The target was a helix-turn-helix domain-containing protein from Eubacteriales.

Target sequence: MNDRIKELRSALGMNQTEFGKQIGIKQTTVAGYENGTRAPSDAVVLSICREFHVSEAWLRDGIEPMYVAMDDSDELNRIFEEIGASDDELIKAAIRVYWRLDEREKAAIGKLTSDLVAELDKKKNPGE

Starting nanobody, numbered sequentially along the chain: EVQLVESGGGLVQAGGSLRLSCVASGITISYDIMAWYRQPPGNERDWVATIRGSRTWYADSVKGRFTVSRDNAKNTLYLQMNSLEPEDTATYYCWDNEYDIWGQGTLVTVSS

None of these binders was made or assayed, so every structure and binding effect is a prediction.

The first variant carried S54K in CDR2 and N97F in CDR3, and was predicted to bind far less readily than the starting design. S54 had hydrogen-bonded to target D71 and D74, and N97 had rested against target A11. The variant could not be placed reliably, leaving the responsible change unknown.

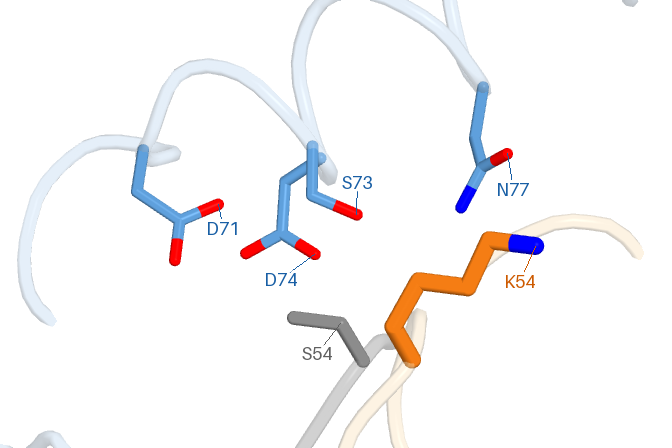
S54K near target D71, S73, D74 and N77, with the old side chain gray, the new one orange and target residues blue. Only one of the repeated predictions is pictured each time, with dashes for its possible hydrogen bonds; the text counts only contacts that most of the models share.

Introducing Y31P in CDR1 with R52Y and S54A in CDR2 brought a decline in predicted binding. Proline lost the contacts of Y31 with target N77 and R78. Y52 still lay against target Y67 but lacked the arginine's hydrogen bond to the backbone of target F52, while A54 traded the aspartate hydrogen bonds for contact with target R78. The binder shifted, gaining a salt bridge from its D60 to target K21 and a hydrogen bond from its N97 to target A11, evidently without making up the loss.

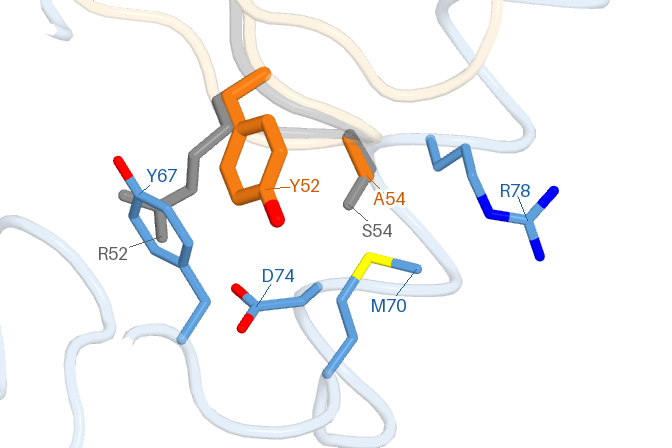
S54A and R52Y near target Y67, M70, D74 and R78, with the old binder laid onto the new pose.

With I33V in CDR1 and S54Y, modelled affinity was raised. Position 33 moved from target A11 and Y67 to L12, and Y54 gave up the serine's hydrogen bonds to lie against target R78. An aromatic ring offers a broad face to an arginine, which may have helped, although neither change was tried alone. This variant became the template, the best design so far and the base for further changes.

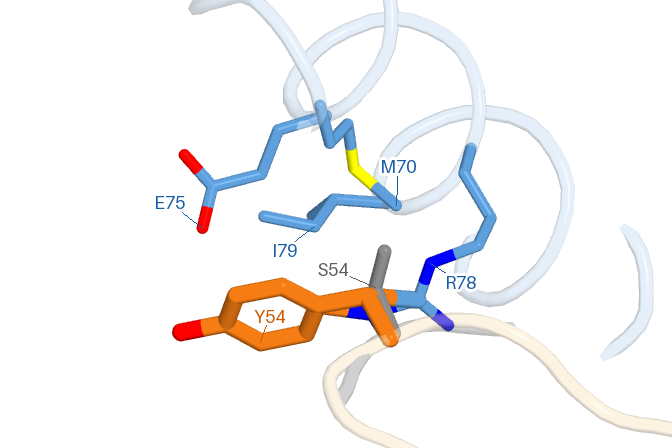
S54Y near target M70, E75, R78 and I79, with the old binder laid onto the new pose.

Given W57M in CDR2, the binder was expected to bind much less readily than the template. W57 had nestled against target L12, M14 and F52 while hydrogen-bonding to E51. Methionine is hydrophobic but has neither the flat ring nor its NH donor, a likely reason why no dependable binding position emerged.

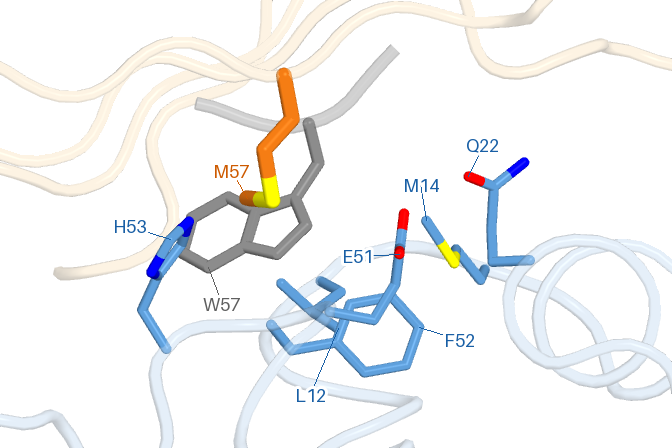
W57M near target L12, M14, Q22, E51, F52 and H53.

The CDR2 changes R52K, G53S and R55K led to weaker predicted binding. The lysines stayed against target Y67 and H53, respectively, but lost the arginines' hydrogen bonds to the target's F52 backbone and H53. K55 also lay near the like charge of target R78, and S53 only grazed target M70. Preserving positive charge was apparently not enough.

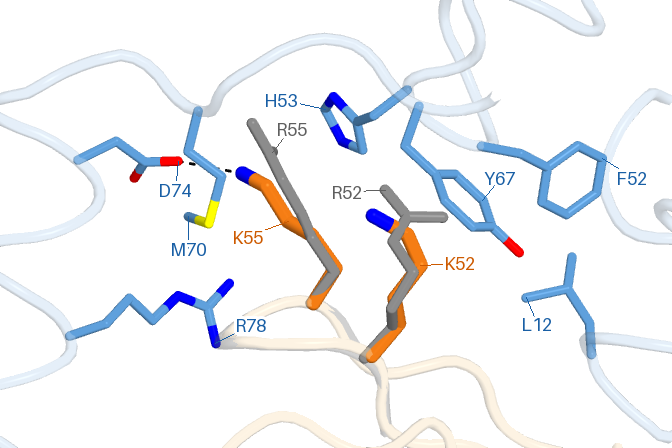
R52K and R55K near target F52, H53, Y67 and R78, with the old binder laid onto the new pose.

For V33L with T50D and Y54K in CDR2, computed affinity was lowered. V33 and T50 had both touched target L12, with T50 also hydrogen-bonding to its backbone. The binder now sat differently: L33 met target A43 and V44, D50 formed a salt bridge with target R50, and K54 had no lasting partner. The new arrangement seemed a poor substitute for the old.

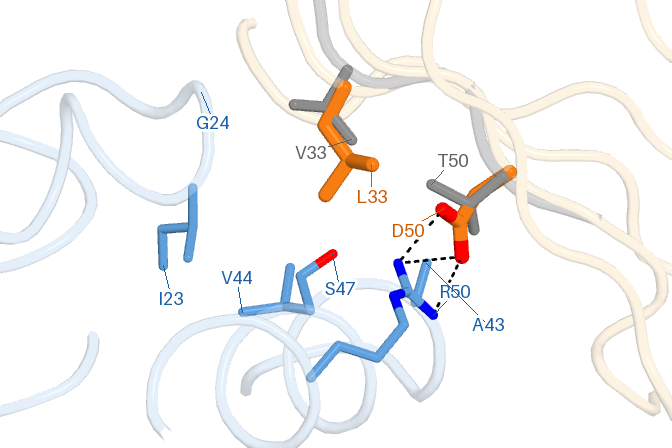
V33L and T50D near target A43, V44, S47 and R50, with the old binder laid onto the new pose.

A variant bearing Y54W and W57G was predicted to bind far less readily. Glycine removed the whole side chain that had covered target L12, M14 and F52, and the model found no convincing complex. Since replacing W57 alone had been similarly costly, little could be learned about tryptophan at 54.

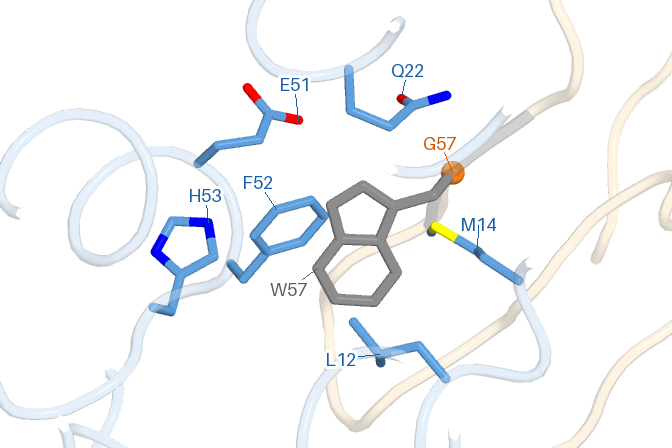
W57G near target L12, M14, E51 and F52, with the variant laid onto the earlier design's pose.

Introducing A59P in CDR2 produced no appreciable shift in predicted binding. Alanine and proline both just brushed target E18, suggesting that this edge position tolerated a more rigid backbone without profiting from it. The template retained alanine.

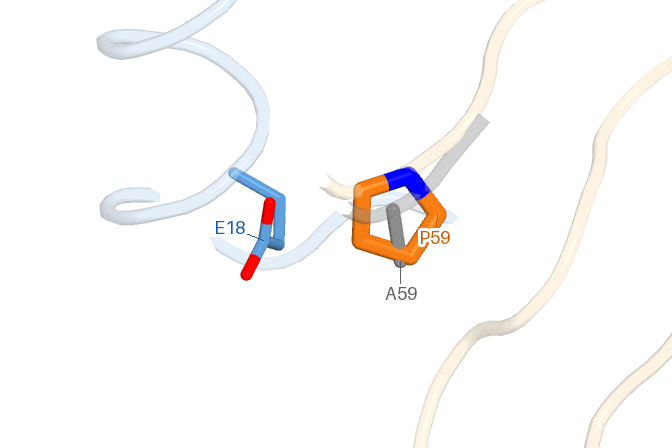
A59P near target E18, with the old binder laid onto the new pose.

With G53K alone, modelled affinity fell sharply. Glycine had made no persistent target contact, and lysine only skimmed target E82, so contacts did not explain the loss. The loop may have needed the compactness or backbone freedom of glycine.

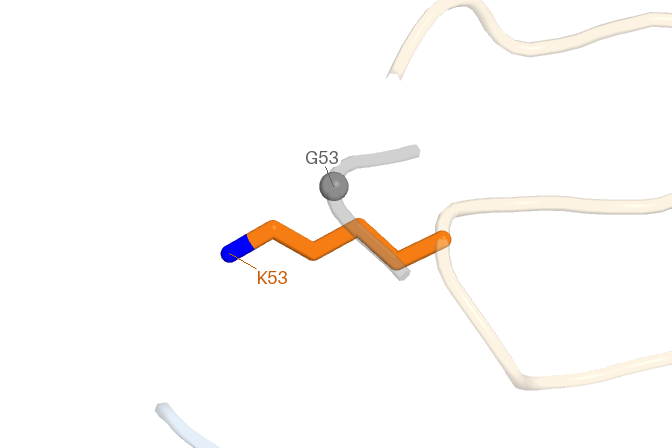
G53K, with no target residue close enough to be drawn.

Carrying T50Y, R55G and Y58L, all in CDR2, the binder was expected to bind much less readily. The original residues had hydrogen-bonded to target L12, H53 and Q22, respectively, the last through the binder's backbone. Tyrosine may have crowded position 50, and glycine left no side chain for target H53, but the complex was too uncertain to separate these effects.

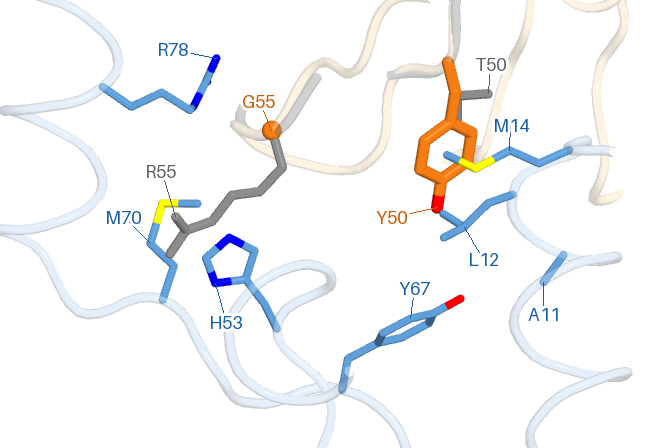
R55G and T50Y near target L12, M14, H53 and M70, with the variant laid onto the earlier design's pose.

The single change R55Y brought an improvement in predicted binding. Tyrosine gave up the arginine's hydrogen bond to target H53, but stayed against that residue and also reached target M70. A neutral ring probably suited the histidine and methionine better, and it removed a positive charge from the vicinity of target R78. This variant became the template.

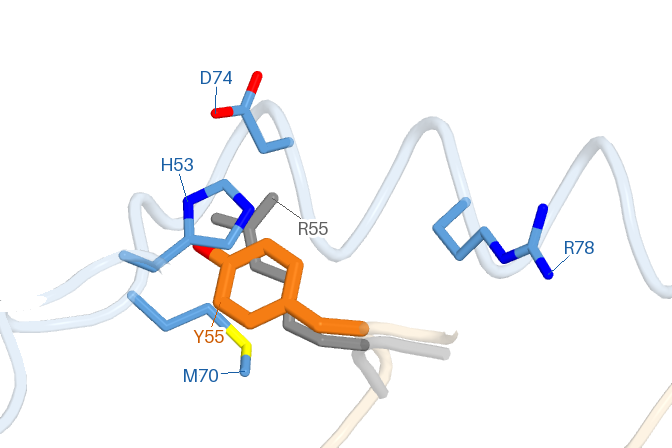
R55Y near target H53, M70, D74 and R78.

With V33T and M34L in CDR1, computed affinity stayed about level. Threonine, similar to valine in shape but more polar, lightly touched target A11 and L12 where valine had leaned on L12. Neither residue at 34 engaged the target, and the template was kept.

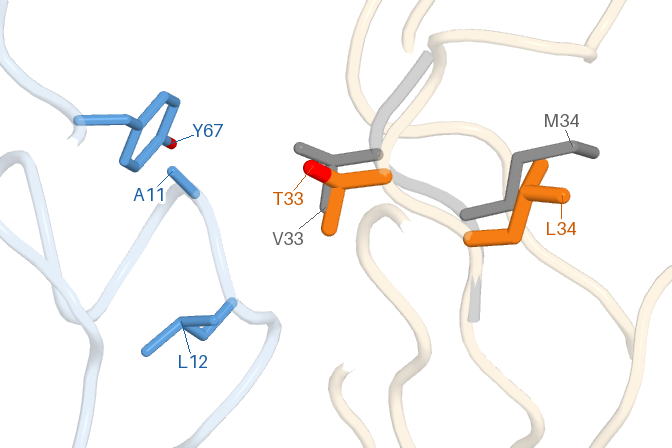
V33T and M34L near target A11, L12 and Y67.

Given T56Q in CDR2 and D100K in CDR3, the binder was predicted to bind much as before. Neither position held a target contact before or after, which probably explained why even a charge reversal mattered little. The template again stood.

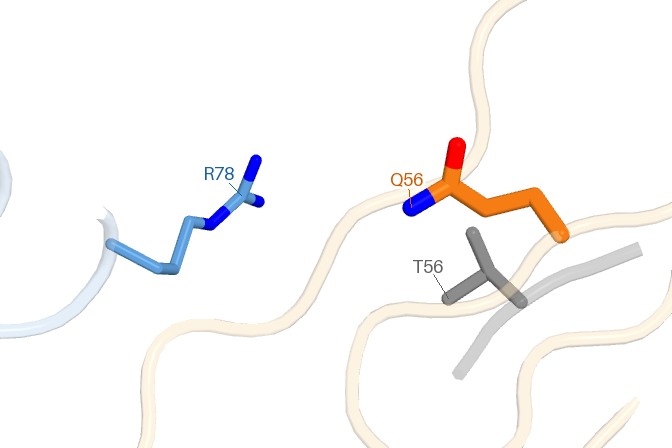
T56Q near target R78.

Combining Y54F, W57F and Y58E caused a large decline in predicted binding. F54 matched the contacts that tyrosine now made with target M70, E75 and R78, and E58 preserved the backbone hydrogen bond to target Q22. F57 still met target L12, M14 and F52, but lost contact with Q22 and the hydrogen bonding to E51. This pointed to a need for tryptophan's size and donor, though the other changes may have contributed.

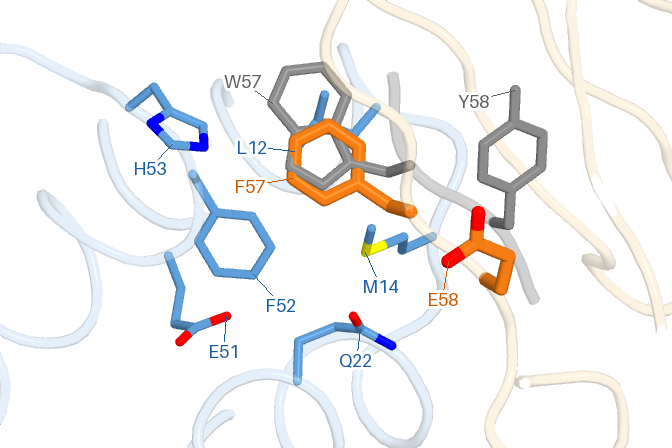
W57F and Y58E near target L12, M14, Q22, E51, F52 and H53.

For V33A, R52K and Y55K, modelled affinity was greatly lowered. A33 lost the valine's hold on target L12 and only grazed A11. K52 lacked the hydrogen bond to the target's F52 backbone, and K55 reached target H53 but not M70. Each change thinned the interface, and their costs may have added up.

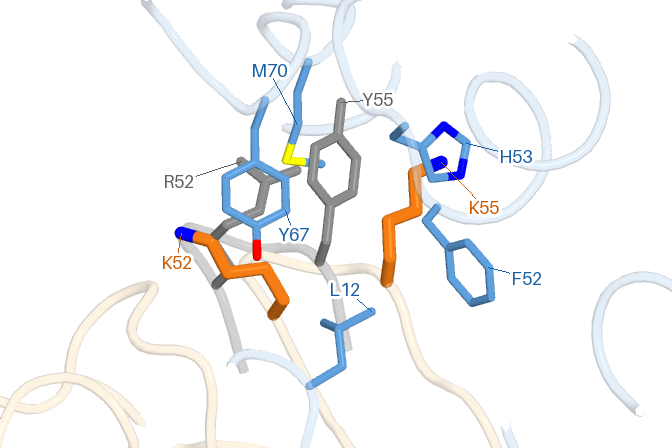
R52K and Y55K near target L12, F52, H53, Y67 and M70.

With Y31R, V33T and D100K, the binder was predicted to bind more readily. Y31 no longer held the target in the template, and neither R31 nor K100 made a lasting contact, while T33 brushed target A11, L12 and Y67. These contacts did not account for the gain. V33T and D100K had each appeared in a neutral variant, but Y31R was never isolated, so credit belonged to the combination. All three changes entered the template.

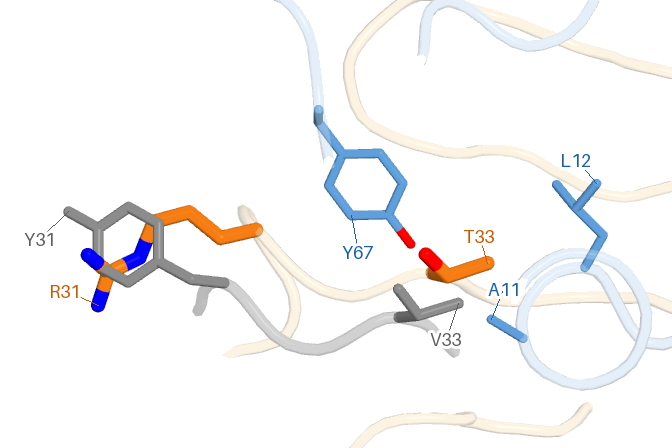
V33T and Y31R near target A11, L12 and Y67.

Introducing Y54F and Y55K weakened predicted binding. In this template, Y54 spanned target M70, E75, R78, I79 and E82, and its backbone hydrogen-bonded to R78. Phenylalanine lost that bond and the reach to I79 and E82, while K55 again missed target M70. Binder R52 also lost a hydrogen bond to the backbone of target H53, suggesting that these loop residues supported one another.

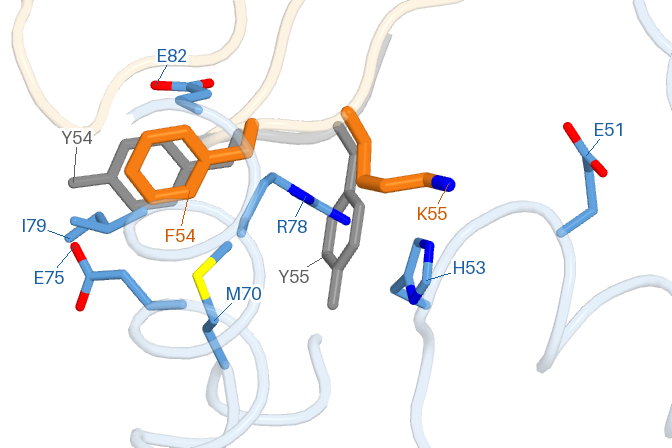
Y54F and Y55K near target H53, M70, E75, R78, I79 and E82.

With T50I and Y58I, computed affinity dropped steeply. Isoleucine lacks the hydroxyl with which T50 could bond to the backbone of target L12, whereas Y58 had bonded to target Q22 through its own backbone. The lost hydroxyl was thus a plausible cause, but no trustworthy complex was obtained to support this.

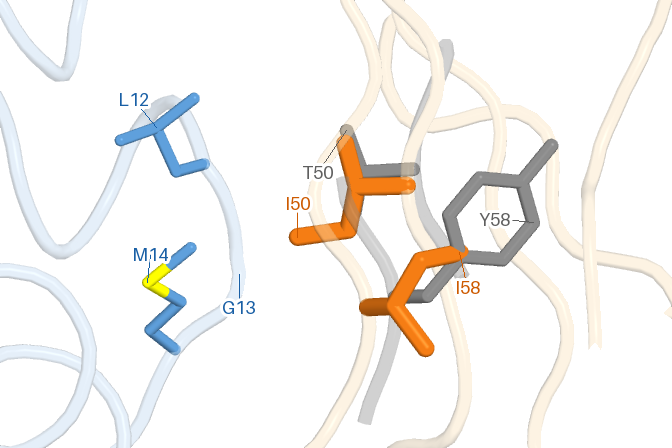
T50I and Y58I near target L12, G13 and M14.

Bearing R52L, Y54N and Y58L, the binder was expected to bind far less readily. L52 stayed against target Y67 but could not hydrogen-bond to the backbone of target F52 and H53. N54 lost the tyrosine's broad contact, and L58 merely brushed target Q22. New contacts from binder T33 to target L12 and binder W57 to target Q22 apparently compensated little.

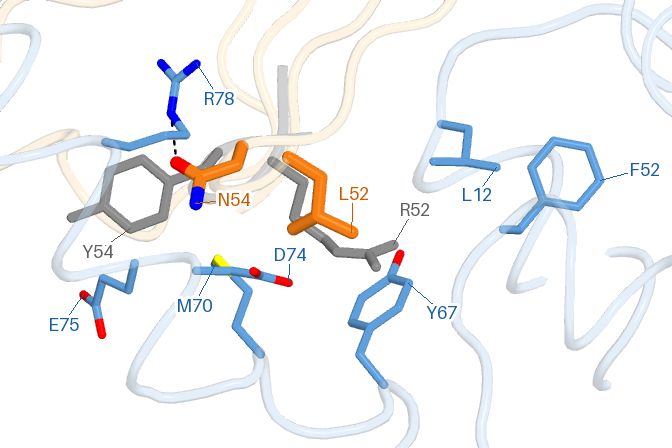
Y54N and R52L near target F52, Y67, M70, E75 and R78, with the old binder laid onto the new pose.

The best design overall was the last template, which differed from the start by Y31R, I33T, S54Y, R55Y and D100K. Its predicted binding was far better, and its interface was modelled with confidence.

Final sequence: EVQLVESGGGLVQAGGSLRLSCVASGITISRDTMAWYRQPPGNERDWVATIRGYYTWYADSVKGRFTVSRDNAKNTLYLQMNSLEPEDTATYYCWDNEYKIWGQGTLVTVSS

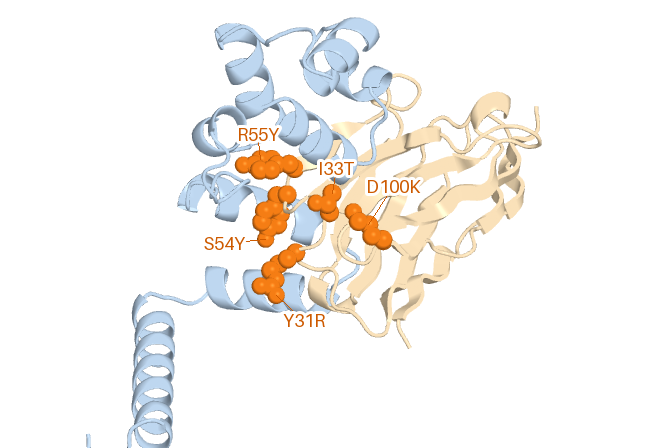
The final complex, with the target pale blue, the binder pale orange and the side chains that differ from the start as orange spheres.

The predictions favored an interface carried largely by the binder's CDR2. Position 57 called for tryptophan, covering target L12, M14 and F52 while hydrogen-bonding to E51. Tyrosine was preferred at 55, against target H53 and M70, and the best designs had another at 54, spread over the target from M70 to E82. Arginine at 52 and threonine at 50 bonded to the target's backbone, and every variant replacing either fared worse, though always alongside other changes. The same held for Y58, whose backbone bonded to target Q22.

Around this core, binder Y37, W47 and W95 met target G13, N97 touched target A11, and framework R19 formed a salt bridge with target D87, but none was tested alone. Valine or threonine suited binder position 33, and positions 34, 56, 59 and 100 tolerated the changes tried. The predictions argued against shrinking W57, putting lysine in place of G53, or giving up the hydrogen bonds and aromatic faces of this loop for lysines or plain hydrophobic side chains.